# Reshaping a nanobody against a bacterial YjbQ protein

A tryptophan, the only one in this bacterial YjbQ family protein, sits in a loop of the site targeted here. The site also takes in a second loop, a strand and a helix that mixes nonpolar and charged side chains. All structures and binding effects below are computed; none is measured.

Target: MEVVRLKSSKKIELIEITAKVFEFTRNYPEAKAVLIYVPHTTAGVLINENADPDVKRDLEAYLEQAVPKLPFRHLEGNSPAHVLSSLIGVSLSIPLEKGKPVLGTWQGIYFAEFDGPRERKVYLTVL

Starting nanobody: QVQLVESGGGMVQPGGSLRLSCAASGFLSDYYKLSWVRRAPGKGPEWVSTIIDYTDRTNYADSVKGRFTISRDNAKNTLYLQMNSLKPEDTALYYCAAEEYLSNREHWGQGTQVTVSS

Structure prediction before any mutation:
Amino acid sequence: MEVVRLKSSKKIELIEITAKVFEFTRNYPEAKAVLIYVPHTTAGVLINENADPDVKRDLEAYLEQAVPKLPFRHLEGNSPAHVLSSLIGVSLSIPLEKGKPVLGTWQGIYFAEFDGPRERKVYLTVL
Amino acid sequence: QVQLVESGGGMVQPGGSLRLSCAASGFLSDYYKLSWVRRAPGKGPEWVSTIIDYTDRTNYADSVKGRFTISRDNAKNTLYLQMNSLKPEDTALYYCAAEEYLSNREHWGQGTQVTVSS
């Protein structure tokens, strides 16, 4: 298992980790998949376009306003981050071929911060 | 401290070719995503192309696909854009942009002008 350590700098932030996943999986040419796991309740992980930077910017802008202001009871005050973590999810499984993630031409792998700035972890393991 | 300097712009007739260069300095051991972005007169920025260093991936906007080729020379720390079959609508100020992985910091050059007219 590999641990990727990240520091977010904004409340909502998508941080591309695709290179780190490739760096890890190339050591396992016979593995069938990589599991990417975010051990946090206010963050997540997703696949989306990593070429045009406006796609990332639009996603961040939407996520900043996606959760309605409700009379949340959680005293820490970060219930929107918990909601986003649950909606986006905290894990990905990606097929591997000869140690390479089988990603589509436009796909990148993003760690998603919903309650930053924070220090965060992402676990990588092969199956 | 990252600096990006574009060059290679100029005036060219429709159907012509140009090669843009972007010299990068101040990059260290981290990964970068490198892109070309253009701004036509009176318009907002338009993403043109991105190259991803750790794979052989290049991506292009539909408007330039098949005509433009992005590449880089890691030894010279230089990004290129080969532009063929140029059209008047390719007239724009072309910027080189870098995005640092993990920190999301962005760096932009000052741009190089490309003018396509007969």

Numbering is sequential along each chain and follows no antibody scheme. Each mutant is compared with the baseline, the best design so far.

## K33L/Y101S

What happens with leucine in CDR1 and serine in CDR3? Predicted binding is about the same, and the baseline stays.

Binder K33 trades its salt bridge to target E16 and hydrogen bond to the N50 backbone for leucine packing on both. Binder Y101 rests against target E16 and A19, whereas serine hydrogen-bonds to the E16 backbone. Elsewhere, binder Y54 loses contacts while Y31 and W47 gain some, so the changes may cancel.

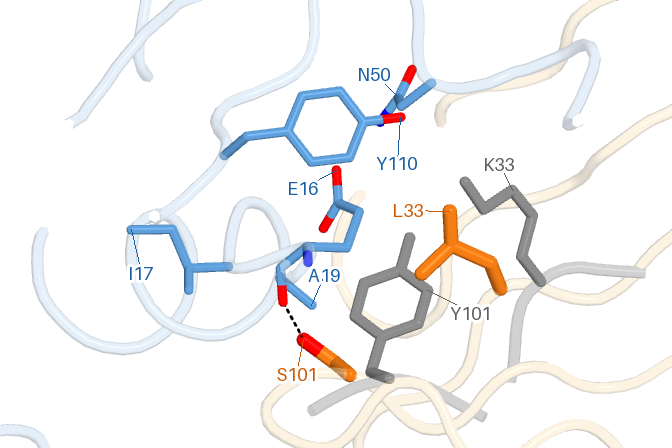
K33L/Y101S near target E16, A19 and N50, with old side chains gray, new ones orange and target residues blue. Dashes in these pictures mark polar contacts in a single prediction; the discussion ignores those that don't recur across predictions.

## Y54T/S103E

How does threonine in CDR2 fare alongside glutamate in CDR3? The mutant is predicted to bind far worse.

Binder Y54 hydrogen-bonds to target E16 and covers T18 and A19, while binder S103 only grazes target E13. The mutant cannot be placed reliably, but threonine may be too short to cover the helix, and glutamate may repel E13.

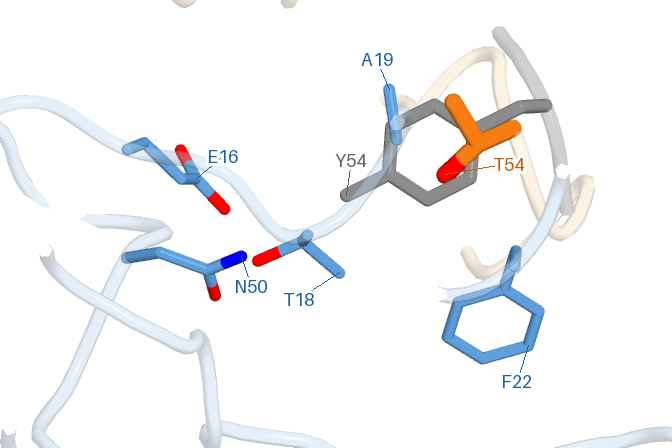
Y54T near target E16, T18 and A19.

## Y54H/L102Q

What about histidine at that CDR2 position, with glutamine in CDR3? Computed binding goes down steeply.

Histidine offers target T18 and A19 a smaller, more polar ring, and glutamine replaces a leucine lying against target L6. Lost nonpolar contact is plausible, though no dependable structure confirms it.

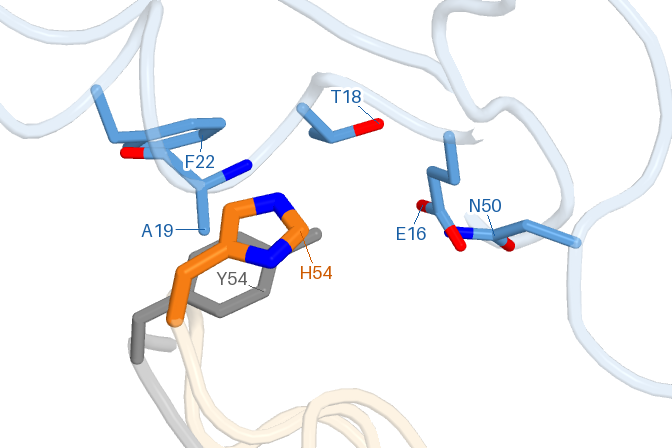
Y54H laid onto the baseline pose, near target E16, T18 and A19.

## T50W/E99D

What follows from enlarging a CDR2 residue and shortening a CDR3 acid? The pair is predicted to destabilize the complex greatly, leaving its arrangement uncertain.

Binder T50 nestles against target A51 and hydrogen-bonds to its backbone, where tryptophan may not fit. Aspartate may also fall short of the salt bridge from binder E99 to target K56.

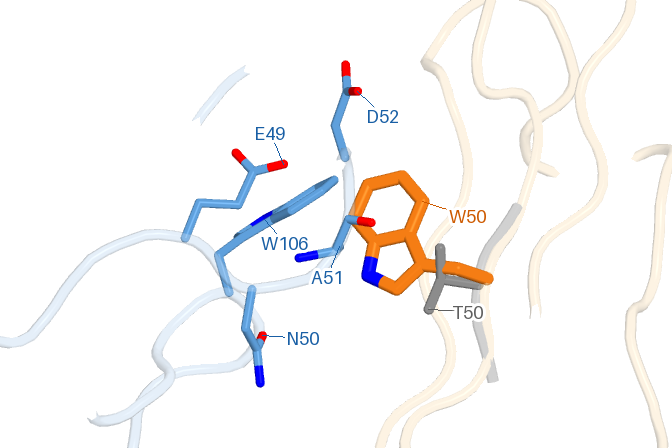
T50W laid onto the baseline pose, near target N50, A51 and W106.

## K33W/Y101H

How do tryptophan in CDR1 and histidine in CDR3 compare? The modelled interaction gets much weaker, and the new contacts are unresolved.

Tryptophan cannot reproduce binder K33's salt bridge to target E16. Leucine gives that up too without a net penalty, so tryptophan's bulk, or histidine's fit against target E16 and A19, seems a likelier cause.

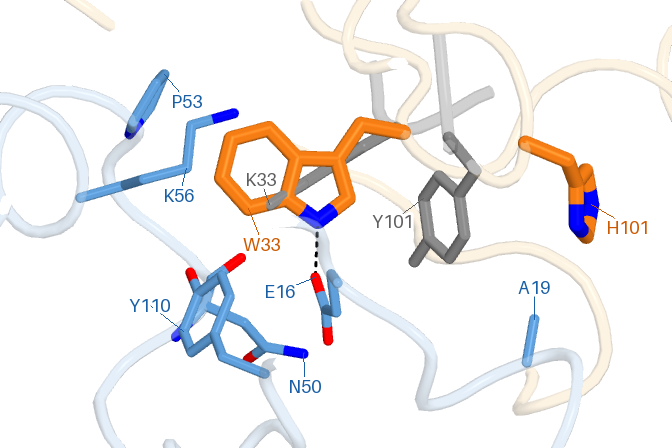
K33W/Y101H near target E16, A19 and N50.

## Y31A/K33E

Suppose CDR1 takes an alanine and a glutamate: what then? Predicted binding is far weaker.

Alanine removes the binder ring that leans on target A19 and the hydroxyl that bonds to E23. Glutamate puts a negative charge where lysine pairs with target E16. Repulsion is a reasonable guess, but there is no trustworthy pose to check.

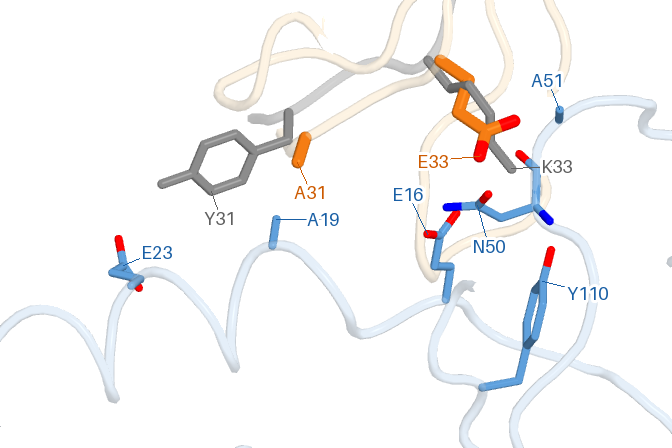
Y31A/K33E laid onto the baseline pose, near target E16, A19 and E23.

## Y54F/R57Y

What do phenylalanine and tyrosine do in CDR2? Computed binding drops sharply, with no clear docking position.

Phenylalanine lacks the hydroxyl that binder Y54 offers target E16. Binder R57 hydrogen-bonds to the backbone of target L103, G104 and Q107, a network that tyrosine probably cannot match. The two effects cannot be separated here.

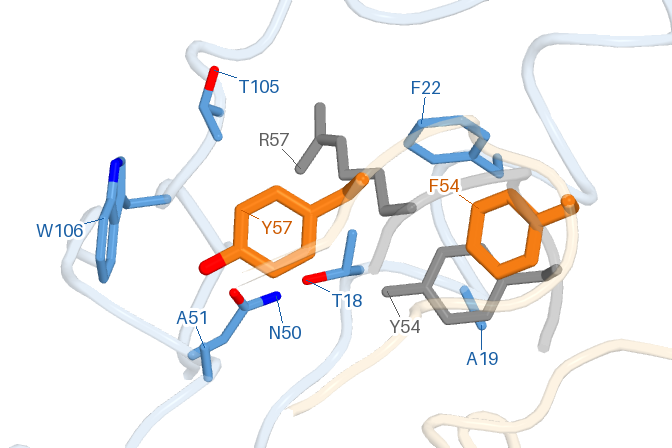
Y54F/R57Y near target T18, A19, T105 and W106.

## T50M/Y54T

And if CDR2 takes methionine and threonine instead? This mutant is predicted to bind much worse.

Methionine lacks binder T50's hydroxyl and may crowd target A51, while threonine removes the ring lying over target T18 and A19. Without a credible pose, either could be responsible.

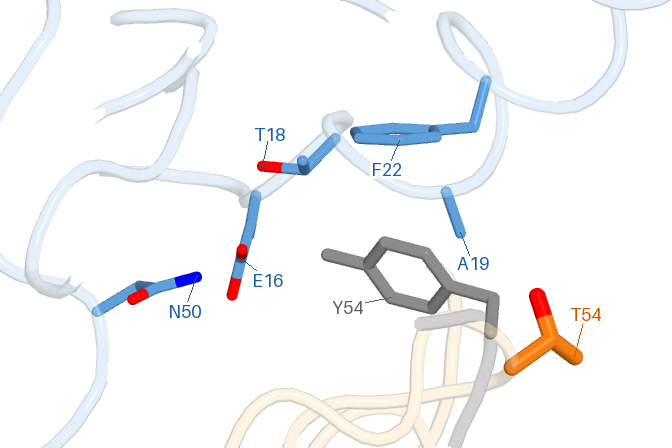
Y54T laid onto the baseline pose, near target E16, T18 and A19.

## Y54N/N59D

Where do asparagine and aspartate in CDR2 lead? The modelled interaction becomes far weaker, and no settled pose emerges.

Binder N59 sits against target A51 and W106 and hydrogen-bonds to the T105 backbone. Aspartate would bring charge there and lose the amide's donor, while asparagine at binder position 54 probably covers the helix poorly.

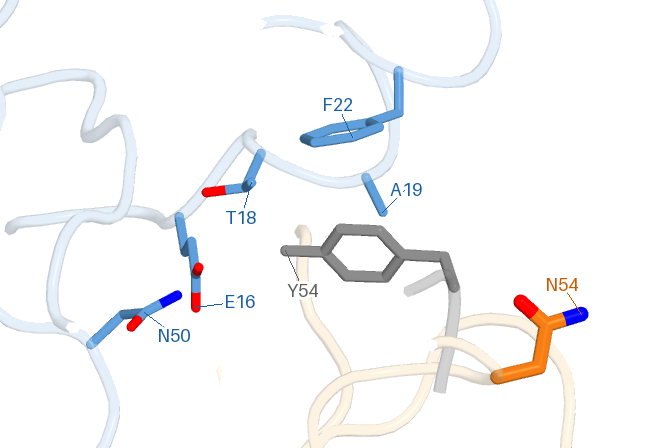
Y54N near target E16, T18 and A19.

## Y31F/Y101G

What if a CDR1 tyrosine loses its hydroxyl and a CDR3 tyrosine its whole side chain? Predicted binding is far stronger, and this mutant becomes the baseline.

The pose shifts. Binder F31 loses tyrosine's contacts with target A19 and E23, and G101 merely brushes target A19 and K20. Binder Y32 takes over Y101's packing on target E16 and A19 and hydrogen-bonds to E16, while binder T50 and Y54 lose their hydrogen bonds. Glycine may make room for a better fit, but neither substitution is tested alone.

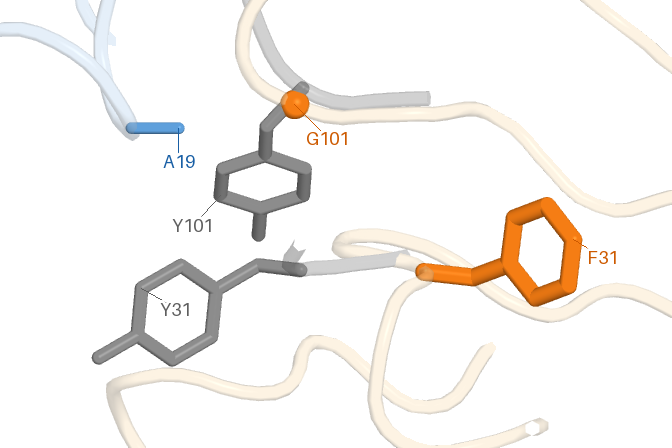
Y31F/Y101G near target A19, with the old binder laid onto the new pose.

## L28I/D56G

How much do isoleucine in CDR1 and glycine in CDR2 matter? Computed binding goes up greatly, and both join the baseline.

Neither position touches the target consistently, before or after. Yet binder F31 now settles on target A19, E23 and R26, while binder Y32 lets go of target E16 and A19. The effect appears indirect, perhaps through altered loop shape.

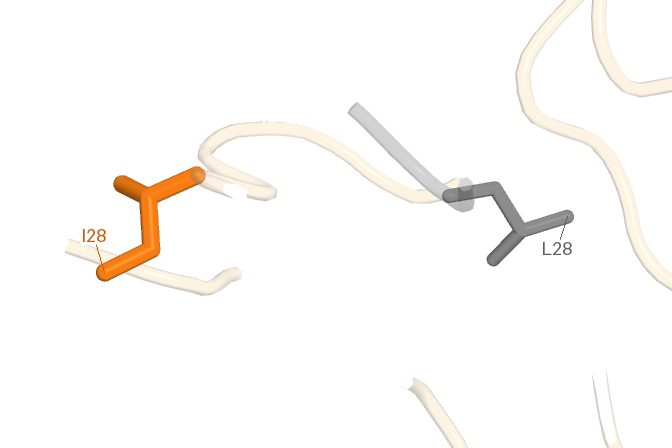
L28I, with the old binder laid onto the new pose and no target residue close enough to draw.

## Y54R/N104R

What does arginine bring to CDR2 and CDR3? The pair is predicted to destabilize the complex severely.

In this baseline, binder Y54 covers target T18, A19 and F22, and binder N104 hydrogen-bonds to the target's E16 backbone. Long, charged side chains may suit neither role, though their placement is unknown.

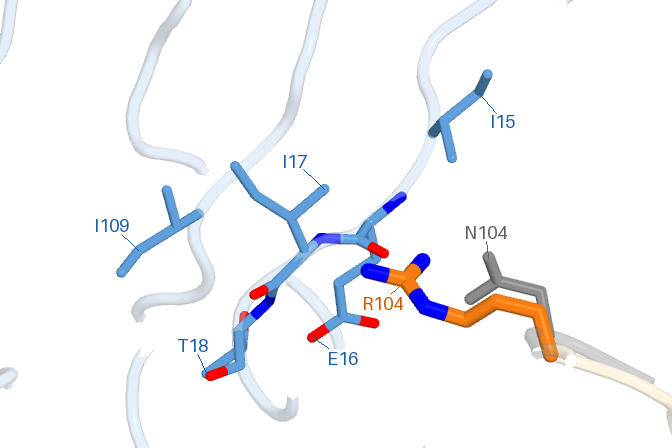
N104R laid onto the baseline pose, near target I15, E16 and T18.

## F31T/E99D

How does threonine in CDR1 combine with a shorter CDR3 acid? Predicted binding is much weaker.

Binder F31 spans target A19, F22, E23 and R26; threonine reaches only A19. Aspartate escapes binder E99's closeness to the like-charged target E16, but the pose shifts and binder L102 leaves target A19 and E23. Lost helix packing apparently outweighs new hydrogen bonds to target A51 and E13.

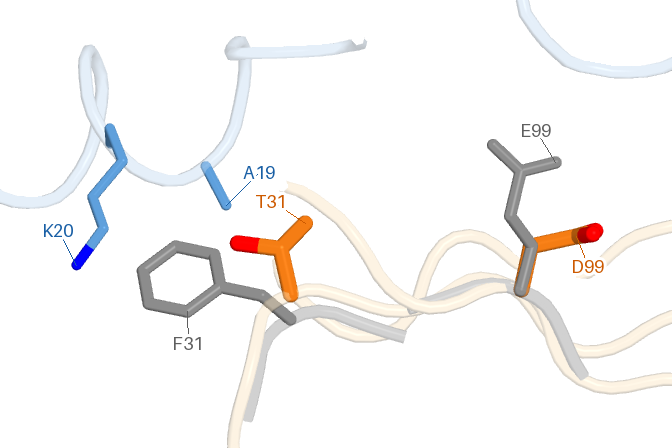
F31T/E99D near target A19 and K20, with the old binder laid onto the new pose.

## F31L/Y54K

What if leucine and lysine replace rings in CDR1 and CDR2? The modelled interaction weakens greatly, and its geometry is in doubt.

Both binder rings meet target A19 and F22. A smaller leucine and a charged lysine probably cover this nonpolar patch less well.

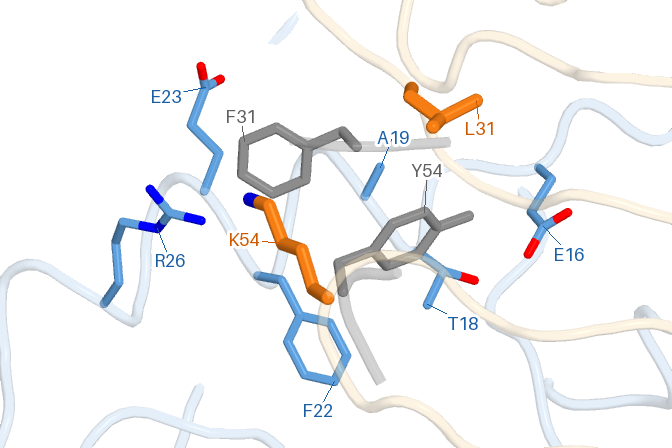
F31L/Y54K laid onto the baseline pose, near target A19, F22 and E23.

## D30Q/F31R

What comes of neighboring glutamine and arginine in CDR1? The mutant is predicted to bind far worse.

Glutamine forfeits binder D30's salt bridge to target R26. Arginine replaces the ring's packing with a salt bridge to target E23, but also approaches the positive R26, and binder Y54 slips off target F22. The new charge pair seems insufficient compensation.

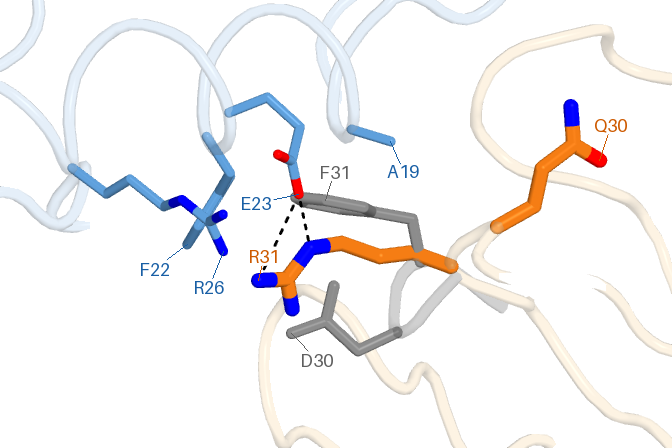
D30Q/F31R near target F22, E23 and R26.

## F31L/L102V

And smaller side chains in CDR1 and CDR3 that stay nonpolar? Computed binding goes down a long way.

Binder L31 retains only target E23 from the ring's footprint. Binder L102 lies across target A19, K20 and E23, whereas valine just hydrogen-bonds to K20 through its own backbone. Reach and shape appear to matter alongside hydrophobicity.

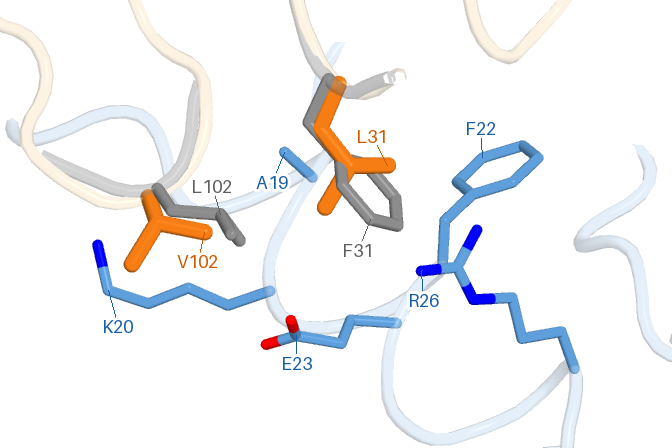
F31L/L102V near target A19, K20 and E23.

## What this target wants

The best design carries L28I/Y31F/D56G/Y101G and is predicted to bind far better than the start, with a confidently modelled interface.

Final nanobody: QVQLVESGGGMVQPGGSLRLSCAASGFISDFYKLSWVRRAPGKGPEWVSTIIDYTGRTNYADSVKGRFTISRDNAKNTLYLQMNSLKPEDTALYYCAAEEGLSNREHWGQGTQVTVSS

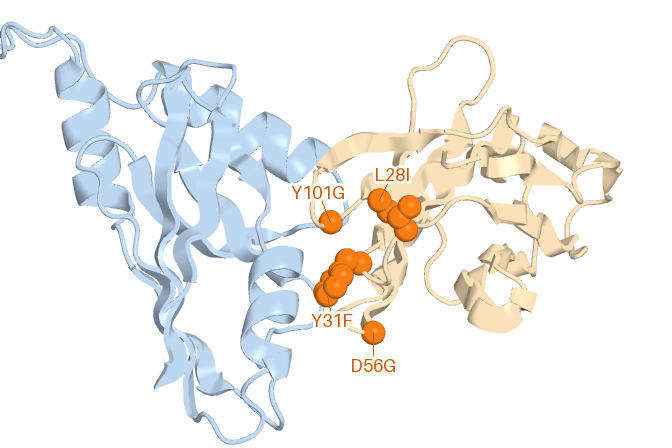
The final complex, with the target pale blue, the binder pale orange and the side chains changed by L28I/Y31F/D56G/Y101G as orange spheres.

The predictions favor broad coverage of the target helix from T18 to R26, using aromatic rings at binder positions 31 and 54, leucine at 102 and an acid at 30 facing target R26. Around target A51 and W106, they favor keeping the binder's framework W47 for packing, with R57 and N59 hydrogen-bonding to the target backbone. Binder K33 pairs with target E16, although leucine is tolerated alongside Y101S, and binder N104 bonds to that glutamate's backbone. Glycines at binder positions 56 and 101 are favored together with their partner substitutions.

The predictions disfavor mutants that shrink or charge the helix-facing rings, add bulk at binder position 50, or put tryptophan or glutamate at 33. Because every substitution comes paired with another, these individual preferences remain inferences.